The target is the small ribosomal subunit protein bS6 from an unclassified member of the Caldilineaceae, possibly a single domain of it.

Target sequence: MGRVQTRGRSGGLMSADTRTYELVYVLPPELRDLELENAHQEVLQVIDRNDGKIVFENSWGIRKLAYPIDKKTEGHYTMLHIDLDPSKVVDVERLLNLSENVMRYLIIRDPVA

Starting binder, the first baseline: MKSKQELAEEFIKEIERLKREKNEKGMREFVKNFLKKVRPGLSDKEIDEIVKEFMDELKKYYGNPEKFRIAILEFLINYLVLR

Here is the predicted structure of the unmutated complex.
């Protein structure tokens, strides 16, 4: 929960600066066991470093890529629902672009939330 | 020019609208036009094959909102994202 308490005396937490996003990302198919878990945790750390909160996590497992990346034709797909300040989305994208294990990602605002 | 986030959100909204209307022909045409826009290097034959595969996948999950959304997201990450 990355909510920021304002200086007001209301005592409540305000979350006006966060939105819910869906983040789908693909990890290399050869990662297994601890290597796969470590790569997954690296993505979660990108979110955490930007004060995001993981609301829901869904592993889709191994799925094909429509177009190969570095000769790989499949990958481990994961979807996250995250609460994140919209101003931080570009920072999350930048860090994911620098991540060695992230083959592809898509982040969109969740229209249902 | 719309961002990838905006294009993805609009795509999902339109697919859901066409599903509610049971407008399969409209959905095929919408997906075809989307691919022409975001993947201009694809041939008409390649586009038709992708549209057929995607429509077949969506139809399997008309009664399952979670899997239907997953099929849409998987399509978007494969064809909208250039990485």
């Amino acid at each position: 929960m990355g909510r920021v308490q304002t200086r007001g005396r209301s005592g409540g937490l305000m979350s006006a600066d966060t939105r819910t996003y869906e983040l789908v990302y693909v990890l290399p198919p050869e990662l297994r066991d601890l290597e796969l878990e470590n790569a997954h945790q690296e993505v979660l750390q990108v979110i955490d470093r930007n004060d995001g909160k993981i609301v829901f996590e869904n592993s889709w497992g191994i799925r094909k890529l429509a177009y190969p990346i570095d000769k790989k034709t499949e990958g481990h797909y994961t979807m996250l629902h995250i609460d994140l300040d919209p101003s931080k989305v570009v920072d999350v994208e930048r860090l994911l672009n620098l991540s060695e294990n992230v083959m592809r990602y898509l982040i969109i605002r969740d229209p249902v939330a | 020019m719309k961002s990838k986030q905006e294009l993805a959100e609009e795509f999902i909204k339109e697919i859901e609208r066409l599903k509610r209307e049971k407008n399969e022909k409209g959905m095929r045409e919408f997906v075809k036009n989307f691919l022409k826009k975001v993947r201009p290097g694809l041939s008409d034959k390649e586009i038709d094959e992708i549209v057929k595969e995607f429509m077949d996948e969506l139809k399997k999950y008309y009664g399952n909102p979670e899997k239907f959304r997953i099929a849409i997201l998987e399509f978007l990450i494969n064809y909208l994202v250039l990485r």

Every structure and every binding outcome described here was computed, and none was measured in a laboratory.

### Round 1: positions 5 and 69

The edits were Q5M, in the binder's first helix, and R69N, in its fourth. The complex formed by the target and the Q5M/R69N binder was predicted to be about as tight as the baseline's, so the baseline stayed. The original Q5 packed only on the target's I108, whereas M5 spread over target residues Y21, I107, I108 and R109. At the other site, R69 had made a salt bridge with the target's E22, and N69 kept only a hydrogen bond to it. A plausible reading is that added apolar contact at position 5 offset the loss of a charge pair at 69.

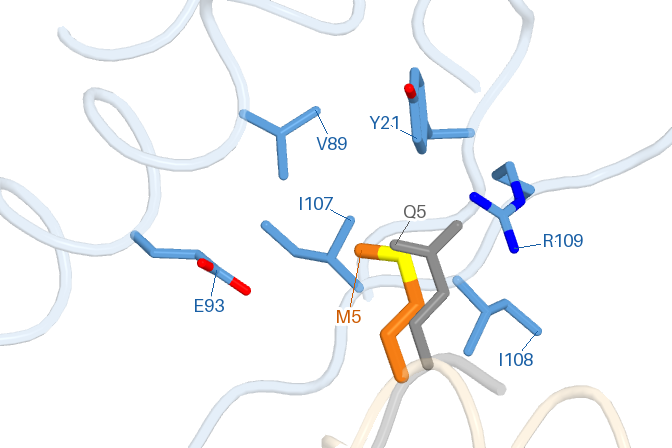
Q5M, with the old side chain in gray, the new one in orange and target residues including Y21, I107, I108 and R109 in blue. The close-ups each come from a single predicted structure, whose polar contacts are dashed; only those that persist from model to model count as bonds in the text.

### Round 2: positions 66 and 76

Two fourth-helix edits came next, E66D and L76Y. Together, E66D/L76Y gave a predicted loss of affinity, and the baseline was kept. E66 had only grazed the target's N58, and the shorter D66 had no lasting contact at all. L76 had made slight contact with the target's L106, on which Y76 packed more fully. Nearby, however, binder L73 lost its packing on the target's V24, and binder N78 lost hydrogen bonds to the backbone of A66 and to R104. Those losses may have outweighed the better contact at 76, though the two edits cannot be separated.

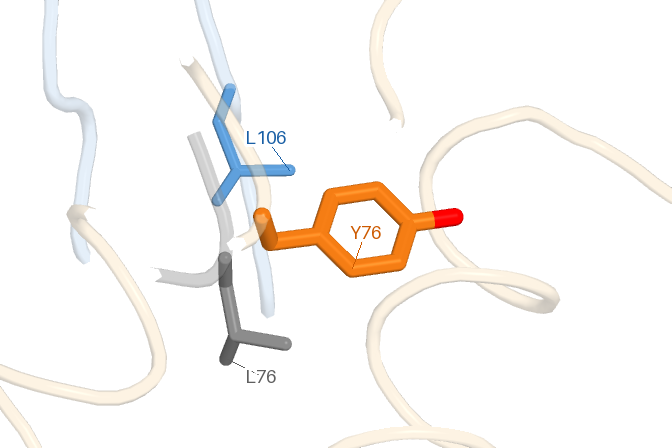
L76Y beside L106 of the target.

### Round 3: positions 9 and 74

E9T changed the first helix and E74Y the fourth. The E9T/E74Y mutant was expected to bind the target more avidly than the baseline, and it became the new baseline. E9 had hydrogen-bonded to the backbone of the target's R109, while T9 made only slight contact with I108. E74 had formed a salt bridge with the target's R63. Y74 gave that up but packed on W60, R63 and Y77 and hydrogen-bonded to the backbone of K64. Binder A8 also gained packing on I108, and binder I77 on the target's Y77. The broad aromatic ring of Y74 probably suited this partly aromatic surface, but the pair was tested only together.

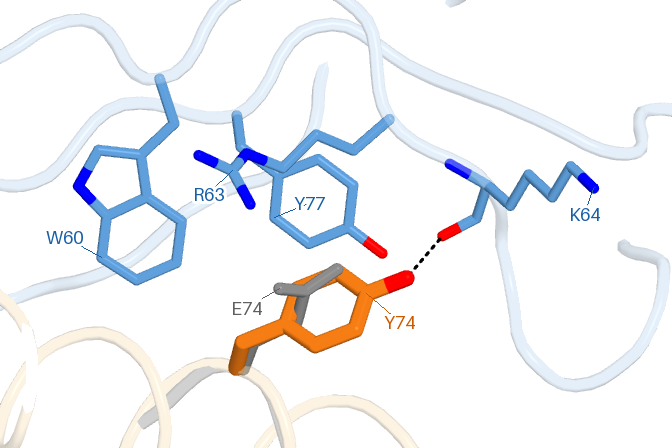
E74Y among target residues W60, R63, K64 and Y77.

### Round 4: positions 78 and 83

This round paired N78D, late in the fourth helix, with R83Y, at the binder's C-terminal end. The complex formed with the N78D/R83Y binder was predicted to be much looser than the baseline's, and the edits were dropped. N78 had hydrogen-bonded to the backbone of A66 and to the side chains of Y77 and R104 in the target. D78 formed salt bridges with R63 and R104 and kept a hydrogen bond to Y77, but lost the link to A66. R83 had hydrogen-bonded to the backbone of V102, and Y83 touched nothing steadily. The binder also shifted on the target, costing Y74 its hydrogen bond to K64 and I77 its packing on L106. New charge pairs apparently did not repay what the rearrangement cost.

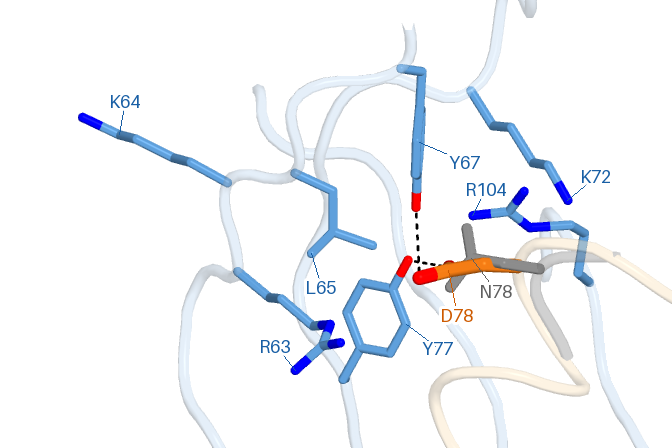
N78D near target residues R63, L65, Y77 and R104.

### Round 5: positions 39 and 78

R39Q, in a binder loop, was combined with N78F. R39Q/N78F brought a large predicted loss of affinity, so the baseline stood. R39 had packed on the target's Y67, a contact Q39 did not keep. F78 packed on L65, Y67, T73 and R104, but every hydrogen bond made by N78 disappeared. Binder Y74 lost its bond to the backbone of K64, and Y79 its packing on A66. Phenylalanine's side chain cannot hydrogen-bond, which may be part of the cost at 78, although R39Q could also have contributed.

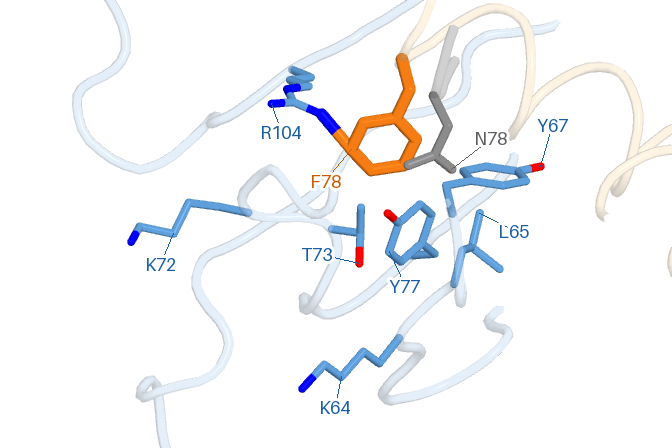
N78F near target residues L65, Y67, T73 and R104.

### Round 6: positions 69 and 81

The edits were R69Q and V81F, the second in the C-terminal loop. The R69Q/V81F mutant was expected to bind far less avidly than the baseline, which was retained. R69 had both packed on and formed a salt bridge with the target's E22, and Q69 kept only a hydrogen bond. V81 had packed on R104 and L106, while the larger F81 packed on L106 alone. Binder I12 and K13 gained contact with P111, and the backbone of I77 gained a hydrogen bond to R104. Glutamine has no charge to pair with E22, yet that seems too little to explain so large a drop, given the parity seen with R69N in round 1.

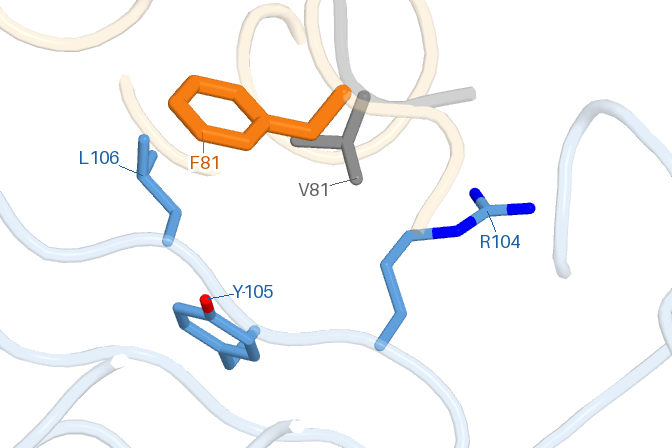
V81F beside target residues R104, Y105 and L106.

### Round 7: positions 8 and 66

A8Y enlarged a first-helix side chain, and E66D returned in the fourth helix. The complex formed with the A8Y/E66D binder was predicted to be looser than the baseline's, and neither edit was carried forward. A8 had packed on the target's I108, and Y8 reached L106 as well. D66 again lost the slight contact with N58. Binder R69 gained a salt bridge with D110 and the backbone of I77 a hydrogen bond to R104, while I77 lost its packing on the target's Y77. These contacts, mostly gains, do not explain the result.

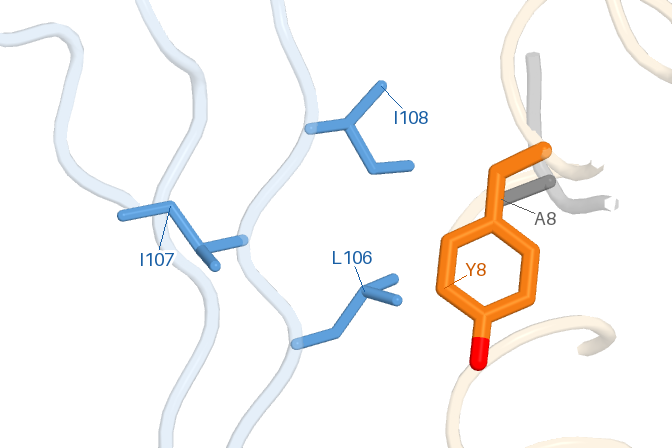
A8Y near target residues L106, I107 and I108.

### Round 8: positions 74 and 78

Y74E restored the starting residue at 74, and N78F was tried with a new partner. Y74E/N78F gave a large predicted loss of affinity, and the baseline remained. E74 regained the salt bridge with R63 and packed on W60 and L65, but lost the contact with the target's Y77 and the hydrogen bond to the backbone of K64. F78 packed on L65, Y67 and D70, and its backbone hydrogen-bonded to R104, yet the side-chain bonds of N78 were gone. As in round 5, an apolar ring in place of a polar side chain may have been costly, but here Y74 was lost too.

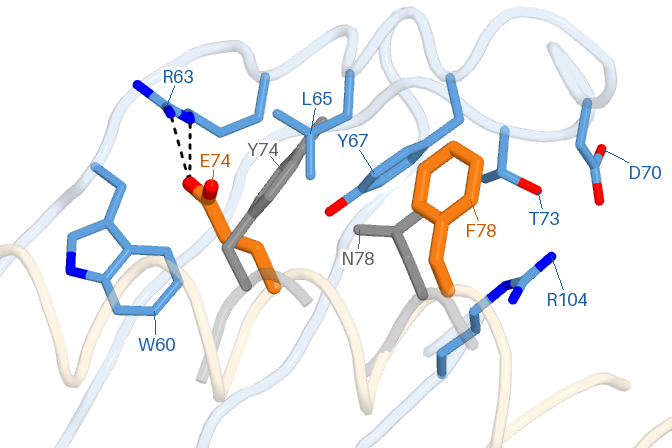
N78F and Y74E near target residues W60, R63, L65 and Y67.

### Round 9: positions 5 and 8

Two first-helix edits were joined, Q5L and A8G. The Q5L/A8G mutant was expected to bind more avidly than the baseline, and both edits were carried forward. In the baseline, Q5 made only slight contact with Y21, I107 and R109, while L5 packed on Y21, I107 and I108. G8 gave up most of A8's contact with I108. Elsewhere, T9 gained a hydrogen bond to the backbone of R109, and R69 gained a salt bridge with D110 and packing on P111. An apolar side chain plausibly suits the surface around I107 and I108 better than a polar one, though the share due to A8G is unknown.

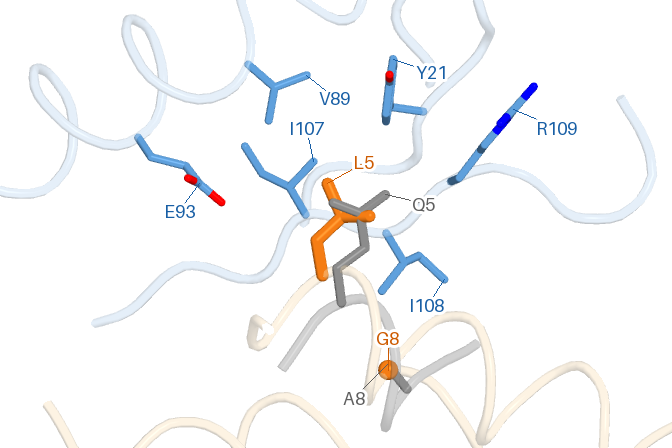
Q5L and A8G near target residues Y21, I107, I108 and R109.

### Round 10: positions 70 and 83

I70N, in the fourth helix, was paired with R83N, at the C-terminal end. The complex formed with the I70N/R83N binder was predicted to be no different in tightness from the baseline's, so the baseline stayed. Both I70 and N70 packed on the target's W60. R83 had hydrogen-bonded to the backbones of N97 and V102, whereas N83 packed on I69 and hydrogen-bonded to R104. Binder N78 lost its own bond to R104. One polar contact may simply have replaced others.

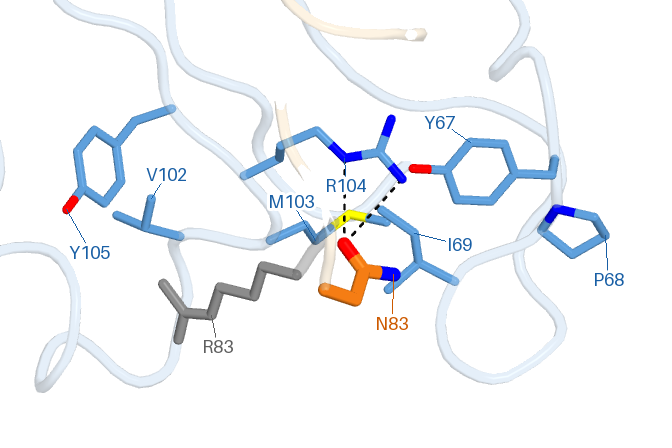
R83N near target residues I69, V102 and R104.

### Round 11: positions 5 and 69

L5D and R69D placed an acid at each of two contact sites. L5D/R69D brought a large predicted loss of affinity, and the baseline was unchanged. L5's packing on Y21, I107 and I108 shrank to a slight touch on the two isoleucines. R69 had formed salt bridges with E22 and D110 and packed on E22 and P111, and D69 kept none of this. The likely reason is charge: an acid is a poor match for an apolar patch at 5 and for acidic neighbors at 69.

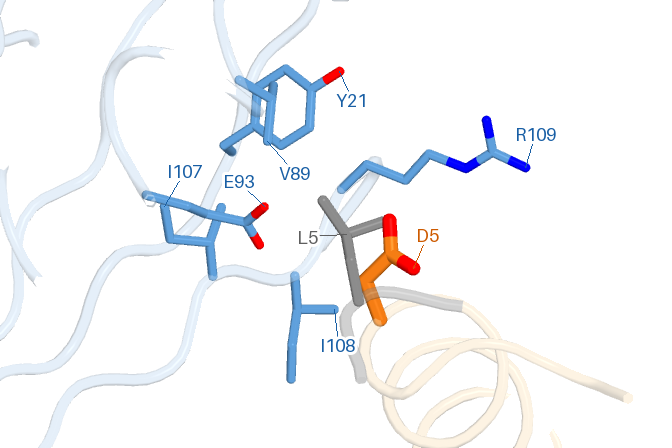
L5D near target residues Y21, I107 and I108.

### Round 12: positions 12 and 19

I12S and K19H both lay in the first helix. The I12S/K19H mutant was expected to bind more avidly than the baseline, and it became the new one. I12 had packed on the target's I108, which S12 scarcely reached. Neither K19 nor H19 contacted the target. Binder T9 gained packing on R109 and L73 on E22, while R69 lost its packing on E22 and its salt bridge with D110. The contacts give no clear reason for the improvement.

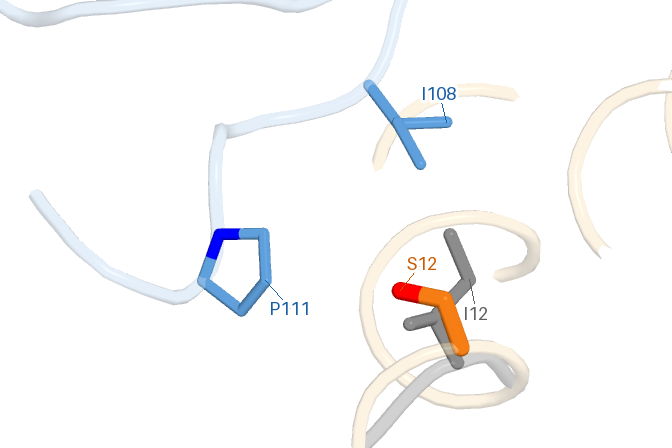
I12S beside target residues I108 and P111.

### Round 13: positions 5 and 66

L5H was combined with E66K. The complex formed with the L5H/E66K binder was predicted to be looser than the baseline's, and the edits were set aside. L5 now packed on Y21 and I107. H5 packed on Y21 and I108 and hydrogen-bonded to the backbone of I107. K66 lost the faint contact that E66 made with N58. Histidine's polarity may suit this largely apolar patch less well, despite the added hydrogen bond.

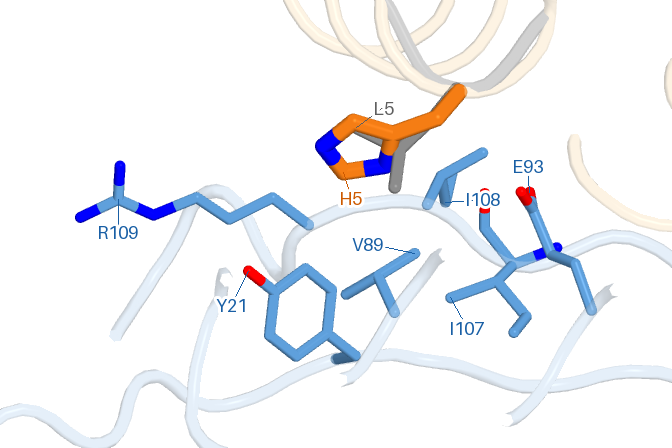
L5H near target residues Y21, I107 and I108.

### Round 14: positions 9 and 82

T9E brought back the starting residue at 9, and L82P altered the C-terminal loop. T9E/L82P gave a predicted loss of affinity, so the baseline held. T9 had packed on the target's R109 and hydrogen-bonded to its backbone. E9 kept the packing and added a salt bridge with R109, but lost the backbone bond. L82 had no steady contact, and P82 only brushed R104. The opposite charge at 9 evidently did not secure a better prediction, and the contacts do not show which edit was responsible.

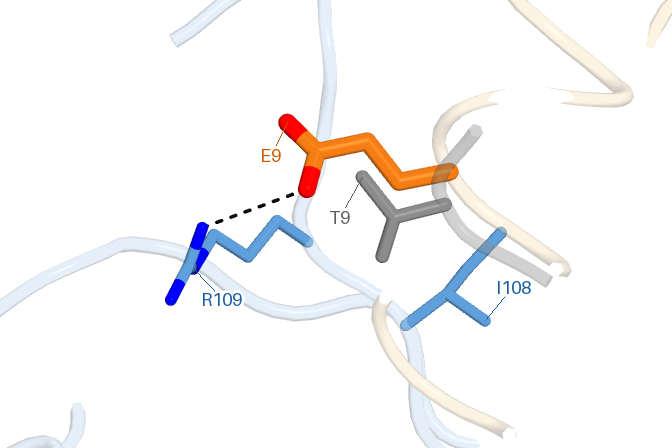
T9E beside target residues I108 and R109.

### Round 15: positions 13 and 25

K13R lay in the first helix and K25E in the second. The K13R/K25E mutant was expected to bind just as the baseline did, and the baseline stayed. K13 had made slight contact with P111, while R13 sat close to R109, a residue of like charge. Position 25 touched nothing before or after. Both sites appear peripheral, which would fit the small effect.

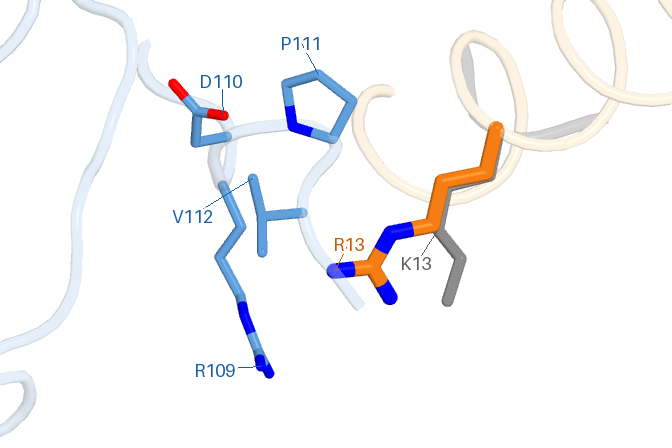
K13R near target residues R109, D110 and P111.

### Round 16: positions 5 and 39

L5F was joined to R39I. The complex formed with the L5F/R39I binder was predicted to be looser than the baseline's, and neither edit was kept. F5 touched more of the target than L5, packing on Y21, V89, I107, I108 and R109. R39's packing on Y67 dwindled to a slight touch with I39, while binder L73 gained packing on M79. Losing the contact at Y67 may have mattered, but the larger ring at 5 is equally open to suspicion.

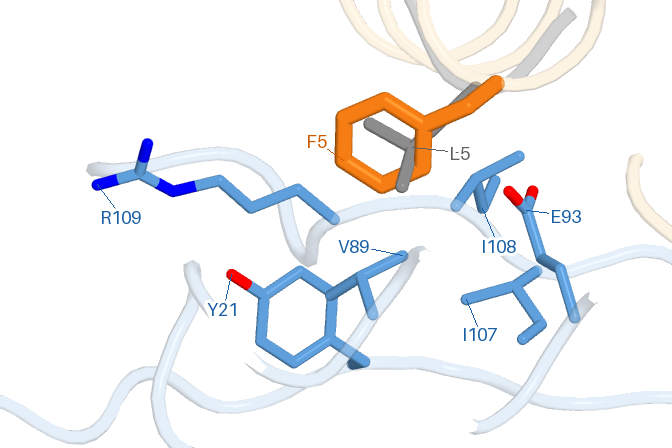
L5F near target residues Y21, V89, I107, I108 and R109.

### Round 17: positions 5 and 82

L5F was tried again, now with L82I. L5F/L82I gave a predicted loss of affinity, and the baseline remained. F5 again packed on Y21, I107, I108 and R109, more than L5 had reached. Neither L82 nor I82 held a steady contact. Since the partner edit was conservative and away from the contacts, the size of phenylalanine is the likelier problem, though not a proven one.

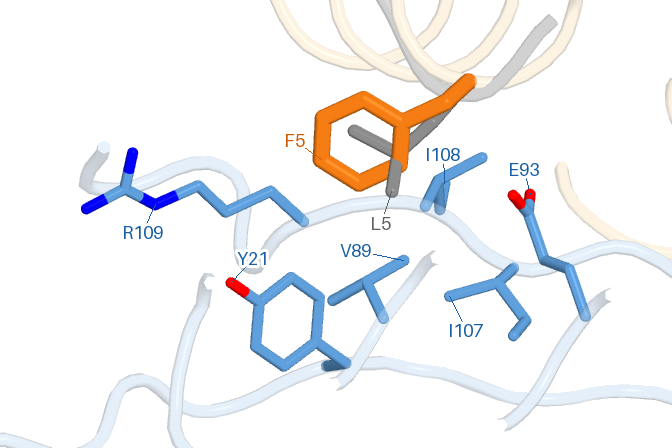
L5F, here paired with L82I, near target residues Y21, I107, I108 and R109.

### Round 18: positions 78 and 81

N78F was combined with V81W, enlarging two side chains near the binder's C-terminus. The N78F/V81W mutant was expected to bind far less avidly than the baseline, which therefore stood. F78 packed on L65 and Y67 but lost N78's hydrogen bonds to the backbone of A66 and to the target's Y77. W81 exchanged V81's contact with L106 for one with Y105. Around them, L73 lost E22, I77 lost the target's Y77, and Y79 lost A66. Two bulky rings may have been hard to fit without disturbing these neighbors.

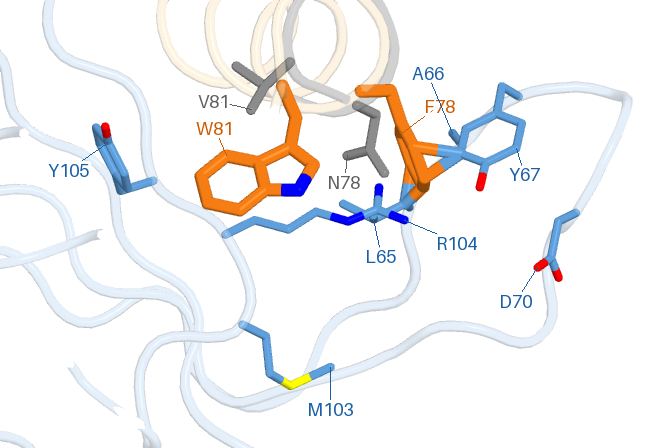
N78F and V81W near target residues L65, A66, Y67, R104 and Y105.

### The final design

The best design overall was the baseline set in round 12, which carries Q5L, A8G, E9T, I12S, K19H and E74Y. Its predicted affinity was far better than that of the starting binder.

Final binder: MKSKLELGTEFSKEIERLHREKNEKGMREFVKNFLKKVRPGLSDKEIDEIVKEFMDELKKYYGNPEKFRIAILYFLINYLVLR

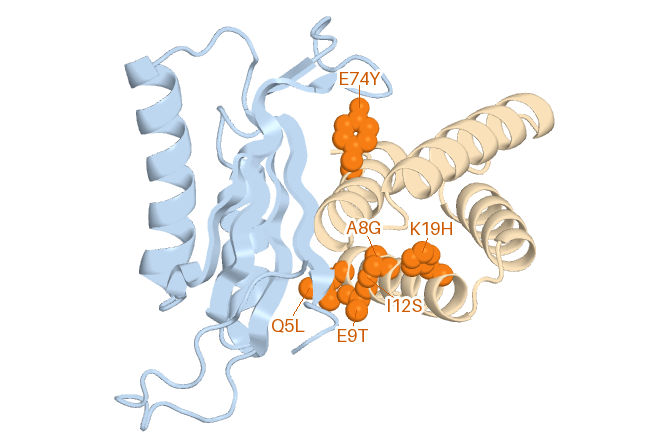
The whole final complex, with the target in pale blue, the binder in pale orange and the side chains changed from the start shown as orange spheres.

### What this target wants from a binder

The predictions favor a fourth helix that carries most of the interface, supported by the first. At its center, L73 and I77 offer apolar side chains to V24, W60 and L106; neither was edited, so their importance is inferred from contacts alone. Y74 belongs beside them: an aromatic residue there appeared in a better-ranked pair, and reverting it appeared in a much worse one.

Position 78 calls for asparagine, which hydrogen-bonds to A66 and Y77. Phenylalanine came out far worse with three different partners, and aspartate did so with one. Position 81 seems to want a modest apolar residue such as valine, since both aromatic replacements fell in much worse pairs.

Position 5 favors a flexible, medium-sized apolar side chain. Leucine came with a gain and methionine with parity, while aspartate, histidine and phenylalanine all came with losses. Position 69 favors arginine, facing the acidic E22. Asparagine was tolerated in one pair, but glutamine and aspartate were not. R39 is also best kept, as both of its replacements lost contact with Y67 in worse-ranked pairs.

Some sites appear more forgiving. Asparagine was accepted at 70 and 83 together, and small residues at 8, 9 and 12 accompanied gains. What the predictions warn against is acid on the apolar patch, bulk at 78 and 81, and trust in contact alone: several edits touched more of the target and still ranked worse. Because every round changed two residues, each of these lessons remains provisional.